A nanobody against a RelE/ParE family toxin

The surface this nanobody covered on its target, a bacterial type II toxin of the RelE/ParE family, was made of a helix near the C-terminus, the tail beyond it, and neighbouring strands and loops. It mixed exposed leucines with acidic and basic side chains.

Target sequence: MDAEPPKLQARFYRTARGNEPVREWLKSFPKKDKKRIGEDISTIQFGWPVGYPTCRPLAHGIWEARTHLDDVIAQVYFFVAGDTMYLLHGIIKKTQETPKAAIDLARSRKQEIESELAKLRKRLGDKA

Starting nanobody: QVQLVESGGGLVQAGGSLRLSCAASGRTSSLYIMGWFRQAPGKEREIVGAIMLRFGVVYYADSVRGRVTISRDYAQNTVYLQMNSLKPEDTAVYYCAALTIEGARDDRPPGDFDYWGQGTQVTVSS

This is the structural model for those sequences.
């Protein structure tokens, strides 16, 4: 009996210098909180598509994953391309409002990834 | 000059898993894309999947959708292809290939990469 694979694999956005801001942001959390965030991301990976309360769609194809920590909410912005969810940006929200600057950054990072994916597909001659 | 060395091929039963490795050596800072291709006897070589090294963006062919994952070890300049739920149709020689930044400027046929490994045989028995 085969273990069922996740519907999505998760990948971190990488900067031009090779840094992965969401990975470093996650490292800043205590082990307990990091585990809670990872469990919610895993839920998305295995059950995609996933809606409220774990995920909600935002404008421009951006999704928000929410994890309730003791006193705050951790929010991870991502988008999905093919079989892959790309983790774009993470913030701590002490209120329910979604900061515009965080969404703009996630959108910018999504555009970078989409540009690179288009270049990759061109080099491979892919037609699904 | 870059050299690519594949390893991890072998015989596996249908439904099994296999992890291929591609170790890159030489002037690896010039590499832009690394990919996995395969060729079964009597068939044309086909893409399996690829990764853009700078941004970590990945592509997987529809024939392997949901069954493969590309990962990399940045410290060892190694790219991996994890293959799960293998089928007899996956039987082929698997090649690692790399495209340089300079090669990406050329107007080349799709799948025309600068460096190729020697290949590793994957055989999936029914």
């Amino acid at each position: 009996m085969d273990a069922e694979p996740p519907k999505l694999q998760a990948r971190f956005y990488r900067t031009a210098r090779g840094n992965e801001p969401v990975r470093e942001w996650l490292k800043s959390f205590p082990k307990k909180d990091k585990k809670r965030i990872g469990e919610d991301i895993s839920t998305i990976q295995f059950g995609w598509p996933v809606g409220y309360p774990t995920c909600r769609p935002l404008a421009h194809g951006i999704w928000e994953a929410r994890t309730h920590l003791d006193d705050v909410i951790a929010q991870v912005y991502f988008f999905v391309a093919g079989d892959t969810m790309y983790l774009l940006h993470g913030i701590i929200k002490k209120t329910q409002e979604t900061p515009k600057a965080a969404i703009d950054l996630a959108r910018s990072r999504k555009q970078e990834i989409e540009s690179e994916l288009a270049k990759l597909r061109k080099r491979l001659g892919d037609k699904a | 000059q870059v050299q690519l060395v594949e390893s991890g091929g072998g015989l596996v039963q249908a439904g099994g898993s296999l992890r291929l490795s591609c170790a890159a050596s030489g002037r690896t800072s010039s590499l832009y894309i690394m990919g996995w291709f395969r060729q079964a006897p009597g068939k044309e070589r086909e893409i399996v999947g690829a990764i853009m090294l700078r941004f970590g963006v990945v592509y997987y062919a529809d024939s392997v959708r949901g069954r493969v994952t590309i990962s990399r070890d940045y410290a060892q300049n190694t790219v991996y292809l994890q293959m799960n739920s293998l089928k007899p149709e996956d039987t082929a020689v698997y090649y690692c290939a790399a495209l340089t930044i300079e090669g990406a400027r050329d107007d080349r046929p799709p799948g025309d990469f600068d460096y190729w490994g020697q290949g590793t045989q994957v055989t999936v028995s029914s």

Every structure and verdict here came from computation, and no affinity was measured. Numbering runs sequentially along each chain, without an antibody scheme.

At the outset, the binder's CDR2 lay across the target's helix, from Ile113 to Leu124, and reached the strand residues Arg11 and Tyr86 and the loop around Arg14. CDR3 met the end of the helix at Arg123. Mutations below are always in the binder, and each mutant was built on the current lead and compared with it.

The first mutant changed methionine 52 to leucine and valine 58 to threonine, both in CDR2. If I had to sum up the prediction in a word, it would be worse, and by a wide margin. Leu52 still touched the target's Glu116 but no longer Leu120. Val58 had rested against Arg11 and Thr84, its backbone hydrogen-bonded to Tyr86, whereas Thr58 made no lasting contact. Despite its similar shape, the more polar threonine may have suited this strand surface poorly.

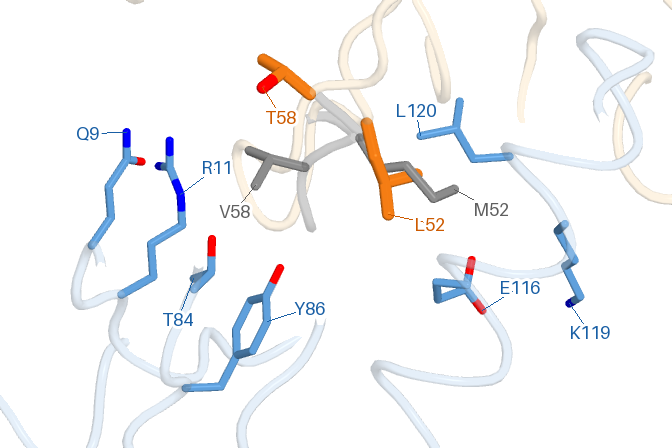
Valine 58 to threonine and methionine 52 to leucine, with old side chains in gray, new ones in orange and target residues, including Arg11, Tyr86 and Leu120, in blue. Throughout, dashed lines are the polar contacts of just the one model drawn; a bond that most other predictions lack is treated as absent in the text.

Changing methionine 52 to asparagine and glycine 56 to aspartate boosted predicted affinity, and this mutant became the current lead. Asn52 only grazed the target's Glu116 and Leu120. But where Gly56 had hardly made contact, Asp56 formed a salt bridge with Arg11 and lay against Arg14. An acid between these arginines plausibly outweighed both the lost packing and the nearby negative charge of Glu20.

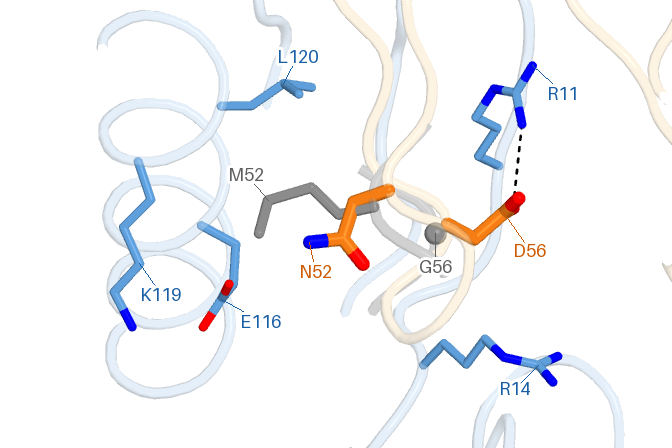
Glycine 56 to aspartate and methionine 52 to asparagine, with the target's Arg11, Arg14, Glu116 and Leu120.

Engineered into the current lead, phenylalanine 55 to asparagine in CDR2 and proline 110 to asparagine in CDR3 loosened modelled binding. The phenyl ring had covered the target's Thr15, Ala16 and Glu116, a surface the small amide largely left bare. The binder's Asp56 also switched its salt bridge from Arg11 to Arg14. Position 110 touched Gly125 either way.

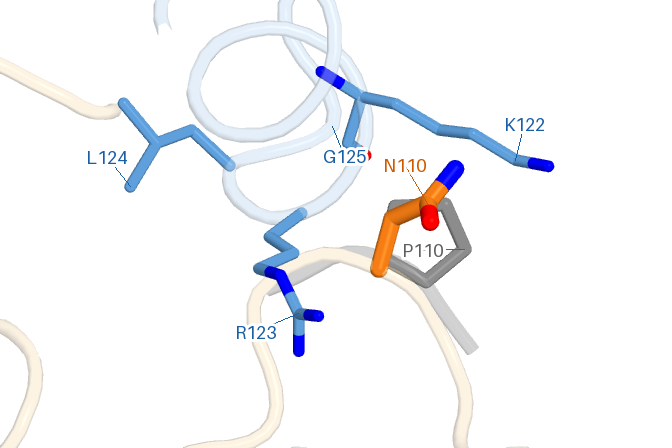
Proline 110 to asparagine beside target residues Lys122 to Gly125.

Per the model, tyrosine 59 to phenylalanine with proline 110 to aspartate probably impaired recognition. Tyr59, in CDR2, lay along the target's Leu117, Leu120, Arg121 and Leu124 and hydrogen-bonded to Asp126. Without the hydroxyl, it lost touch with Asp126 and Leu117. Asp110 kept the Gly125 contact, so the hydroxyl was the more visible loss, though either mutation could have contributed.

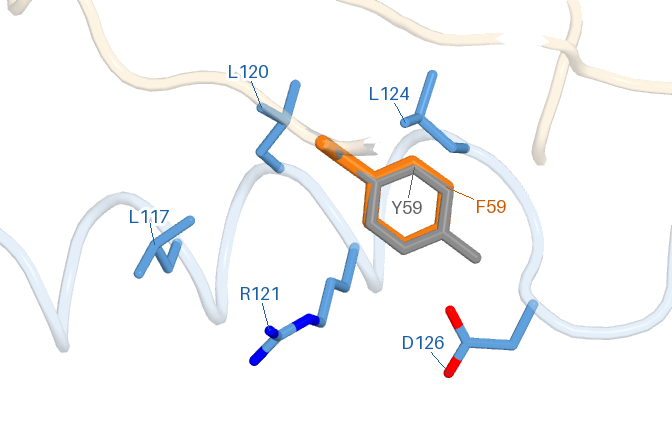
Tyrosine 59 to phenylalanine among the target's Leu117, Leu120, Arg121, Leu124 and Asp126.

Think of aspartate 56 to glutamate plus phenylalanine 113 to tryptophan as a predicted downgrade. Glu56 kept the salt bridge to the target's Arg11, while Trp113, in CDR3, stayed on Leu124 and added a hydrogen bond to the backbone of Arg123. These contacts did not explain the decline.

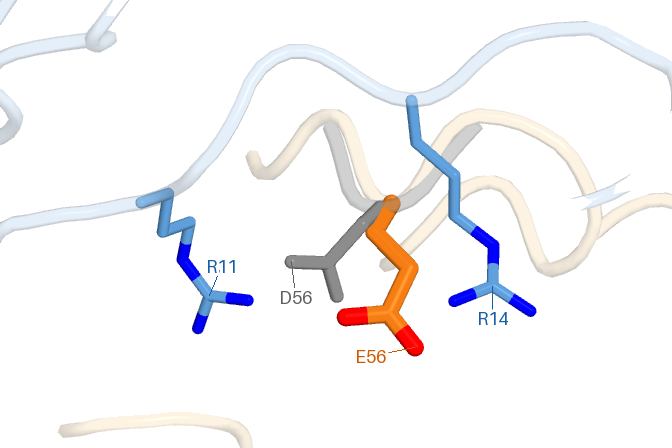
Aspartate 56 to glutamate with the target's Arg11 and Arg14.

For valine 58 to glutamine together with phenylalanine 113 to glutamine, the computed verdict was far worse. The complex could not be placed with confidence, leaving no new contacts to interpret. Both mutations put polar amides where nonpolar side chains had met the target, at Arg11 and Thr84 on the strands and Leu124 on the helix.

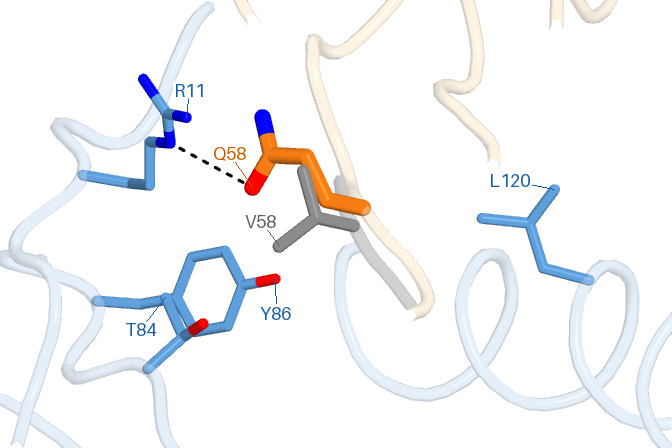
Valine 58 to glutamine with the target's Arg11, Thr84, Tyr86 and Leu120.

The pairing of phenylalanine 55 to arginine and leucine 99 to aspartate raised predicted affinity and took over as the current lead. Arg55 retained the ring's contacts, hydrogen-bonded to the backbone of the target's Arg14, and formed salt bridges with Glu112 and Glu116. In CDR3, Asp99 turned simple packing against Arg123 into a salt bridge. Each new charge met its opposite, so both may have helped.

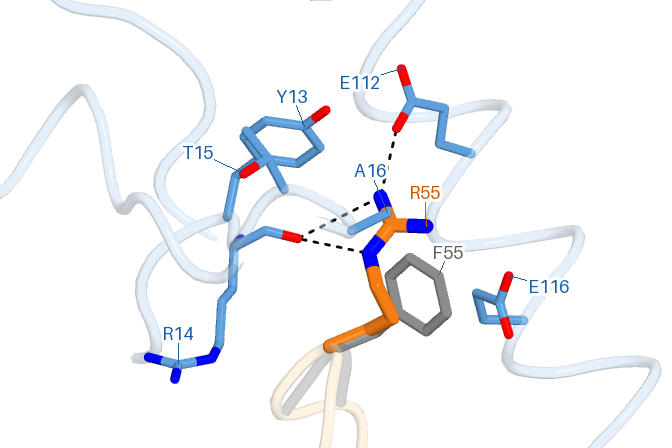
Phenylalanine 55 to arginine with the target's Arg14, Thr15, Ala16, Glu112 and Glu116.

Introduced into that design, valine 57 to lysine and tyrosine 59 to glutamate greatly weakened modelled binding. The binder shifted on the target. Lys57 left Glu116 and Leu117 for Arg123 and Leu124, and Glu59 paired with Arg123 but gave up the tyrosine's hydrogen bonds to Arg121 and Asp126. Charges were apparently poor substitutes along this leucine-rich face, even with a new salt bridge.

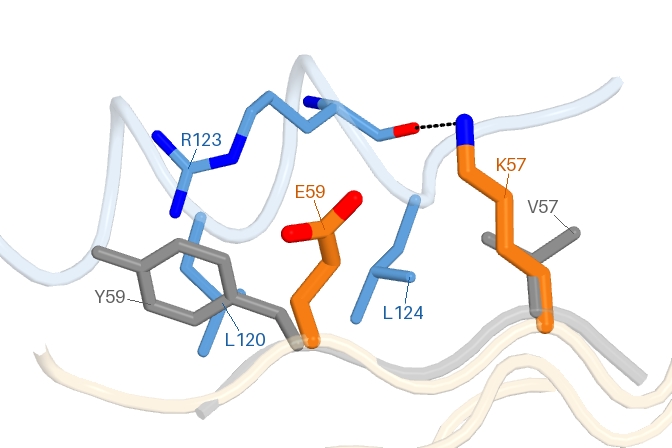
Tyrosine 59 to glutamate and valine 57 to lysine, with the old binder laid onto the new pose by the target's Leu120, Arg123 and Leu124.

According to the model, aspartate 56 to valine with tyrosine 59 to alanine probably did severe harm to recognition. Val56 still touched the target's Arg14 but could not pair with Arg11. Ala59 reached only Leu120, abandoning Arg121, Leu124 and Asp126. The mutant thus lost its grip on strand and helix at once.

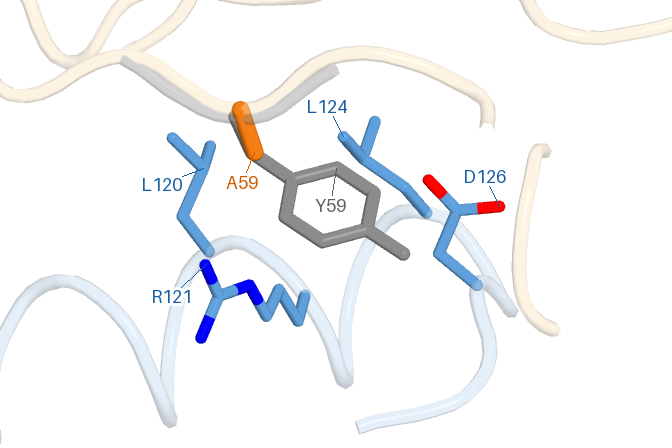
Tyrosine 59 to alanine with the target's Leu120, Arg121, Leu124 and Asp126.

Isoleucine 33 to methionine, in CDR1, plus arginine 55 to leucine amounted to a large predicted downgrade. Met33 touched the target's Leu120 and Arg123 as before. Leu55 covered much the same ground as arginine but offered no charge to Glu112 and Glu116, and the binder's Asp56 lost its salt bridge too. Packing alone seemed unable to replace those ionic contacts.

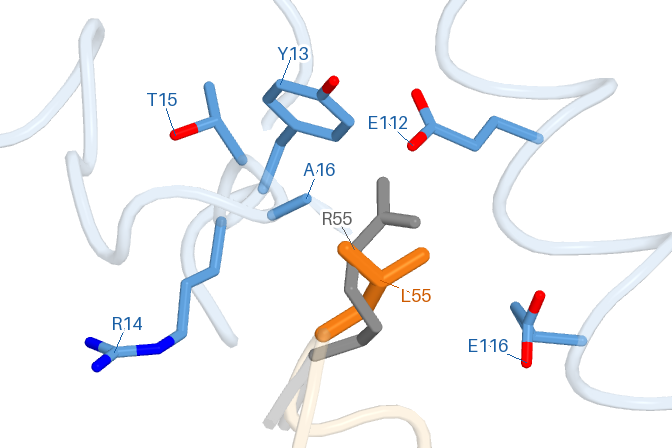
Arginine 55 to leucine with the target's Thr15, Ala16, Glu112 and Glu116.

In a word, asparagine 52 to tyrosine with arginine 54 to phenylalanine was predicted to be worse. Tyr52 traded a hydrogen bond to the target's Glu116 for packing against Glu116 and Lys119. Phe54 touched Ala16 but lost the arginine's hydrogen bonds to Arg14 and Ala16, and the binder's Arg55 moved toward Tyr13. The rings may have unsettled how CDR2 sat on this loop.

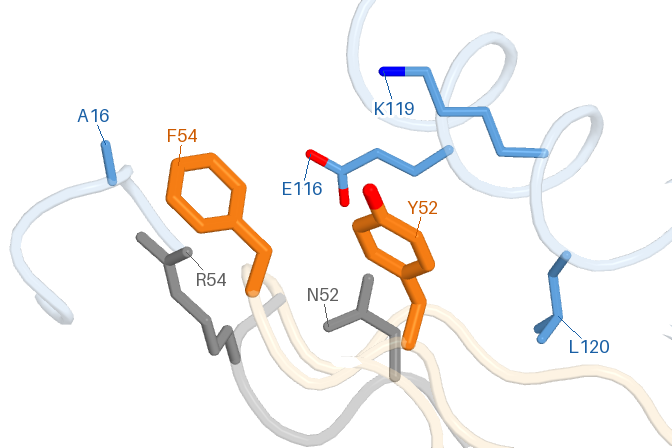
Arginine 54 to phenylalanine and asparagine 52 to tyrosine with the target's Ala16, Glu116, Lys119 and Leu120.

Mutating valine 57 to histidine and proline 110 to tyrosine badly compromised computed affinity. His57 added the target's Ile113 to the valine's contacts, and Tyr110 moved from Gly125 to Lys122 and Asp126. Meanwhile, the binder's Asn52 lost its hydrogen bond to Glu116, and its Glu102 came close to that same acid. Repulsion might have contributed, but the contacts hardly accounted for so large a drop.

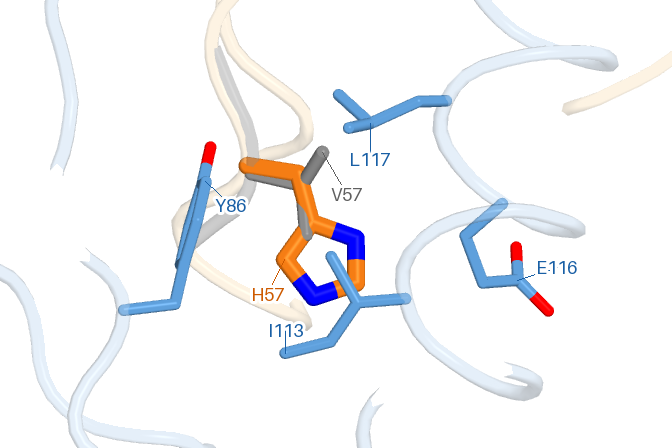
Valine 57 to histidine with the target's Tyr86, Ile113, Glu116 and Leu117.

Built into the current lead, arginine 55 to glutamate and alanine 104 to phenylalanine sharply loosened predicted binding. Glu55 forfeited the salt bridges and set a negative charge beside the target's Glu116. Phe104, in CDR3, gained packing on Lys119 and Arg123, which presumably could not offset the charge reversal.

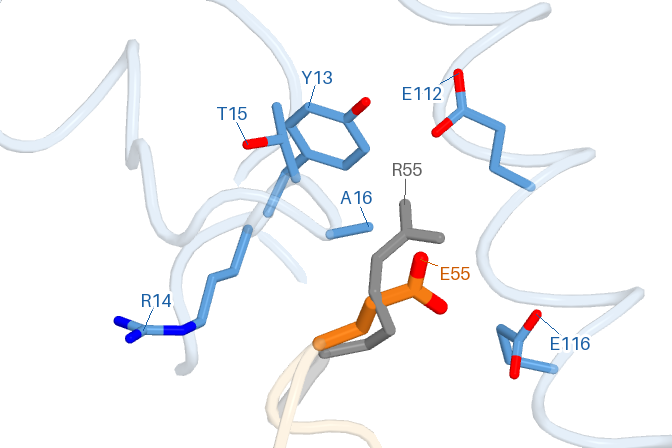
Arginine 55 to glutamate with the target's Ala16, Glu112 and Glu116.

Per the model, valine 57 to isoleucine with aspartate 112 to arginine probably left recognition about the same, and the current lead stayed. Ile57 extended to the target's Ile113. The binder's residue 112, in CDR3, hydrogen-bonded to Arg123 through its backbone both before and after, which may explain why reversing its charge was tolerated.

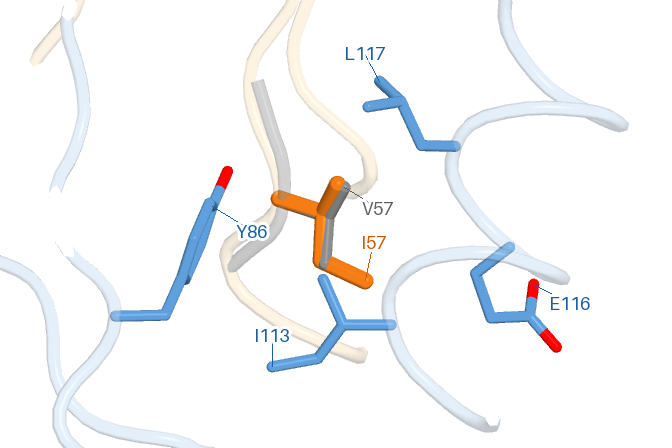
Valine 57 to isoleucine with the target's Tyr86, Ile113, Glu116 and Leu117.

Think of valine 57 to isoleucine combined with phenylalanine 113 to leucine as a predicted upgrade, one that was carried forward. Ile57 now reached the target's Tyr86 as well as Ile113, Glu116 and Leu117, spanning strand and helix. Leu113 withdrew from Leu124 and only brushed Arg123, while the binder's framework Phe37 gained contact with Leu124. Since the previous mutant also carried Ile57, the gain seemed to depend on its partner mutation, perhaps through this repacking.

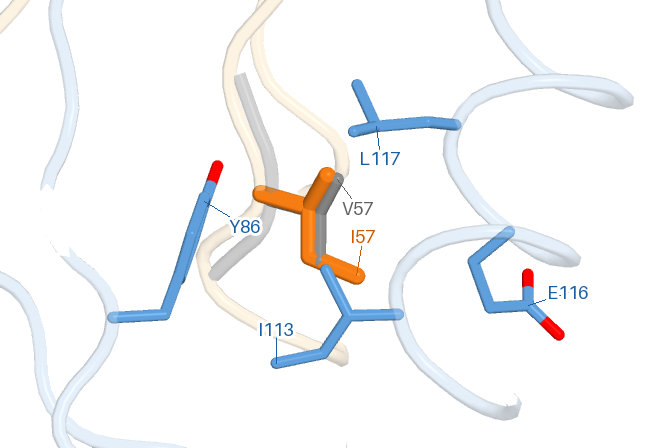
Valine 57 to isoleucine amid the target's Tyr86, Ile113, Glu116 and Leu117.

That mutant was the best overall, with a confidently modelled interface and far better predicted binding than the start. It carried Asn52, Arg55, Asp56, Ile57, Asp99 and Leu113.

Final nanobody: QVQLVESGGGLVQAGGSLRLSCAASGRTSSLYIMGWFRQAPGKEREIVGAINLRRDIVYYADSVRGRVTISRDYAQNTVYLQMNSLKPEDTAVYYCAADTIEGARDDRPPGDLDYWGQGTQVTVSS

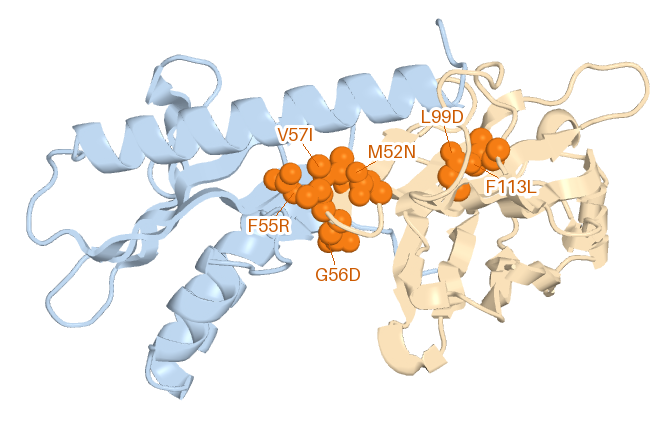
The whole final complex, with the target pale blue, the binder pale orange and side chains that differ from the start as orange spheres.

Although mutations always came in pairs, blurring individual credit, the predictions favored a nonpolar CDR2 centre flanked by complementary charges. That meant isoleucine or valine at binder position 57 against the target's helix, valine at 58 on its strands, and tyrosine at 59, with its ring on Leu120 and Leu124 and its hydroxyl at Asp126. Around these, they favored arginine at 55 for the target's Glu112 and Glu116, aspartate at 56 for Arg11, and aspartate at 99 for Arg123, which CDR3 also held through backbone hydrogen bonds. They argued against polar replacements at 57 and 58, trimming Tyr59, removing or reversing the charges at 55 and 56, and aromatic rings at 52 and 54 together.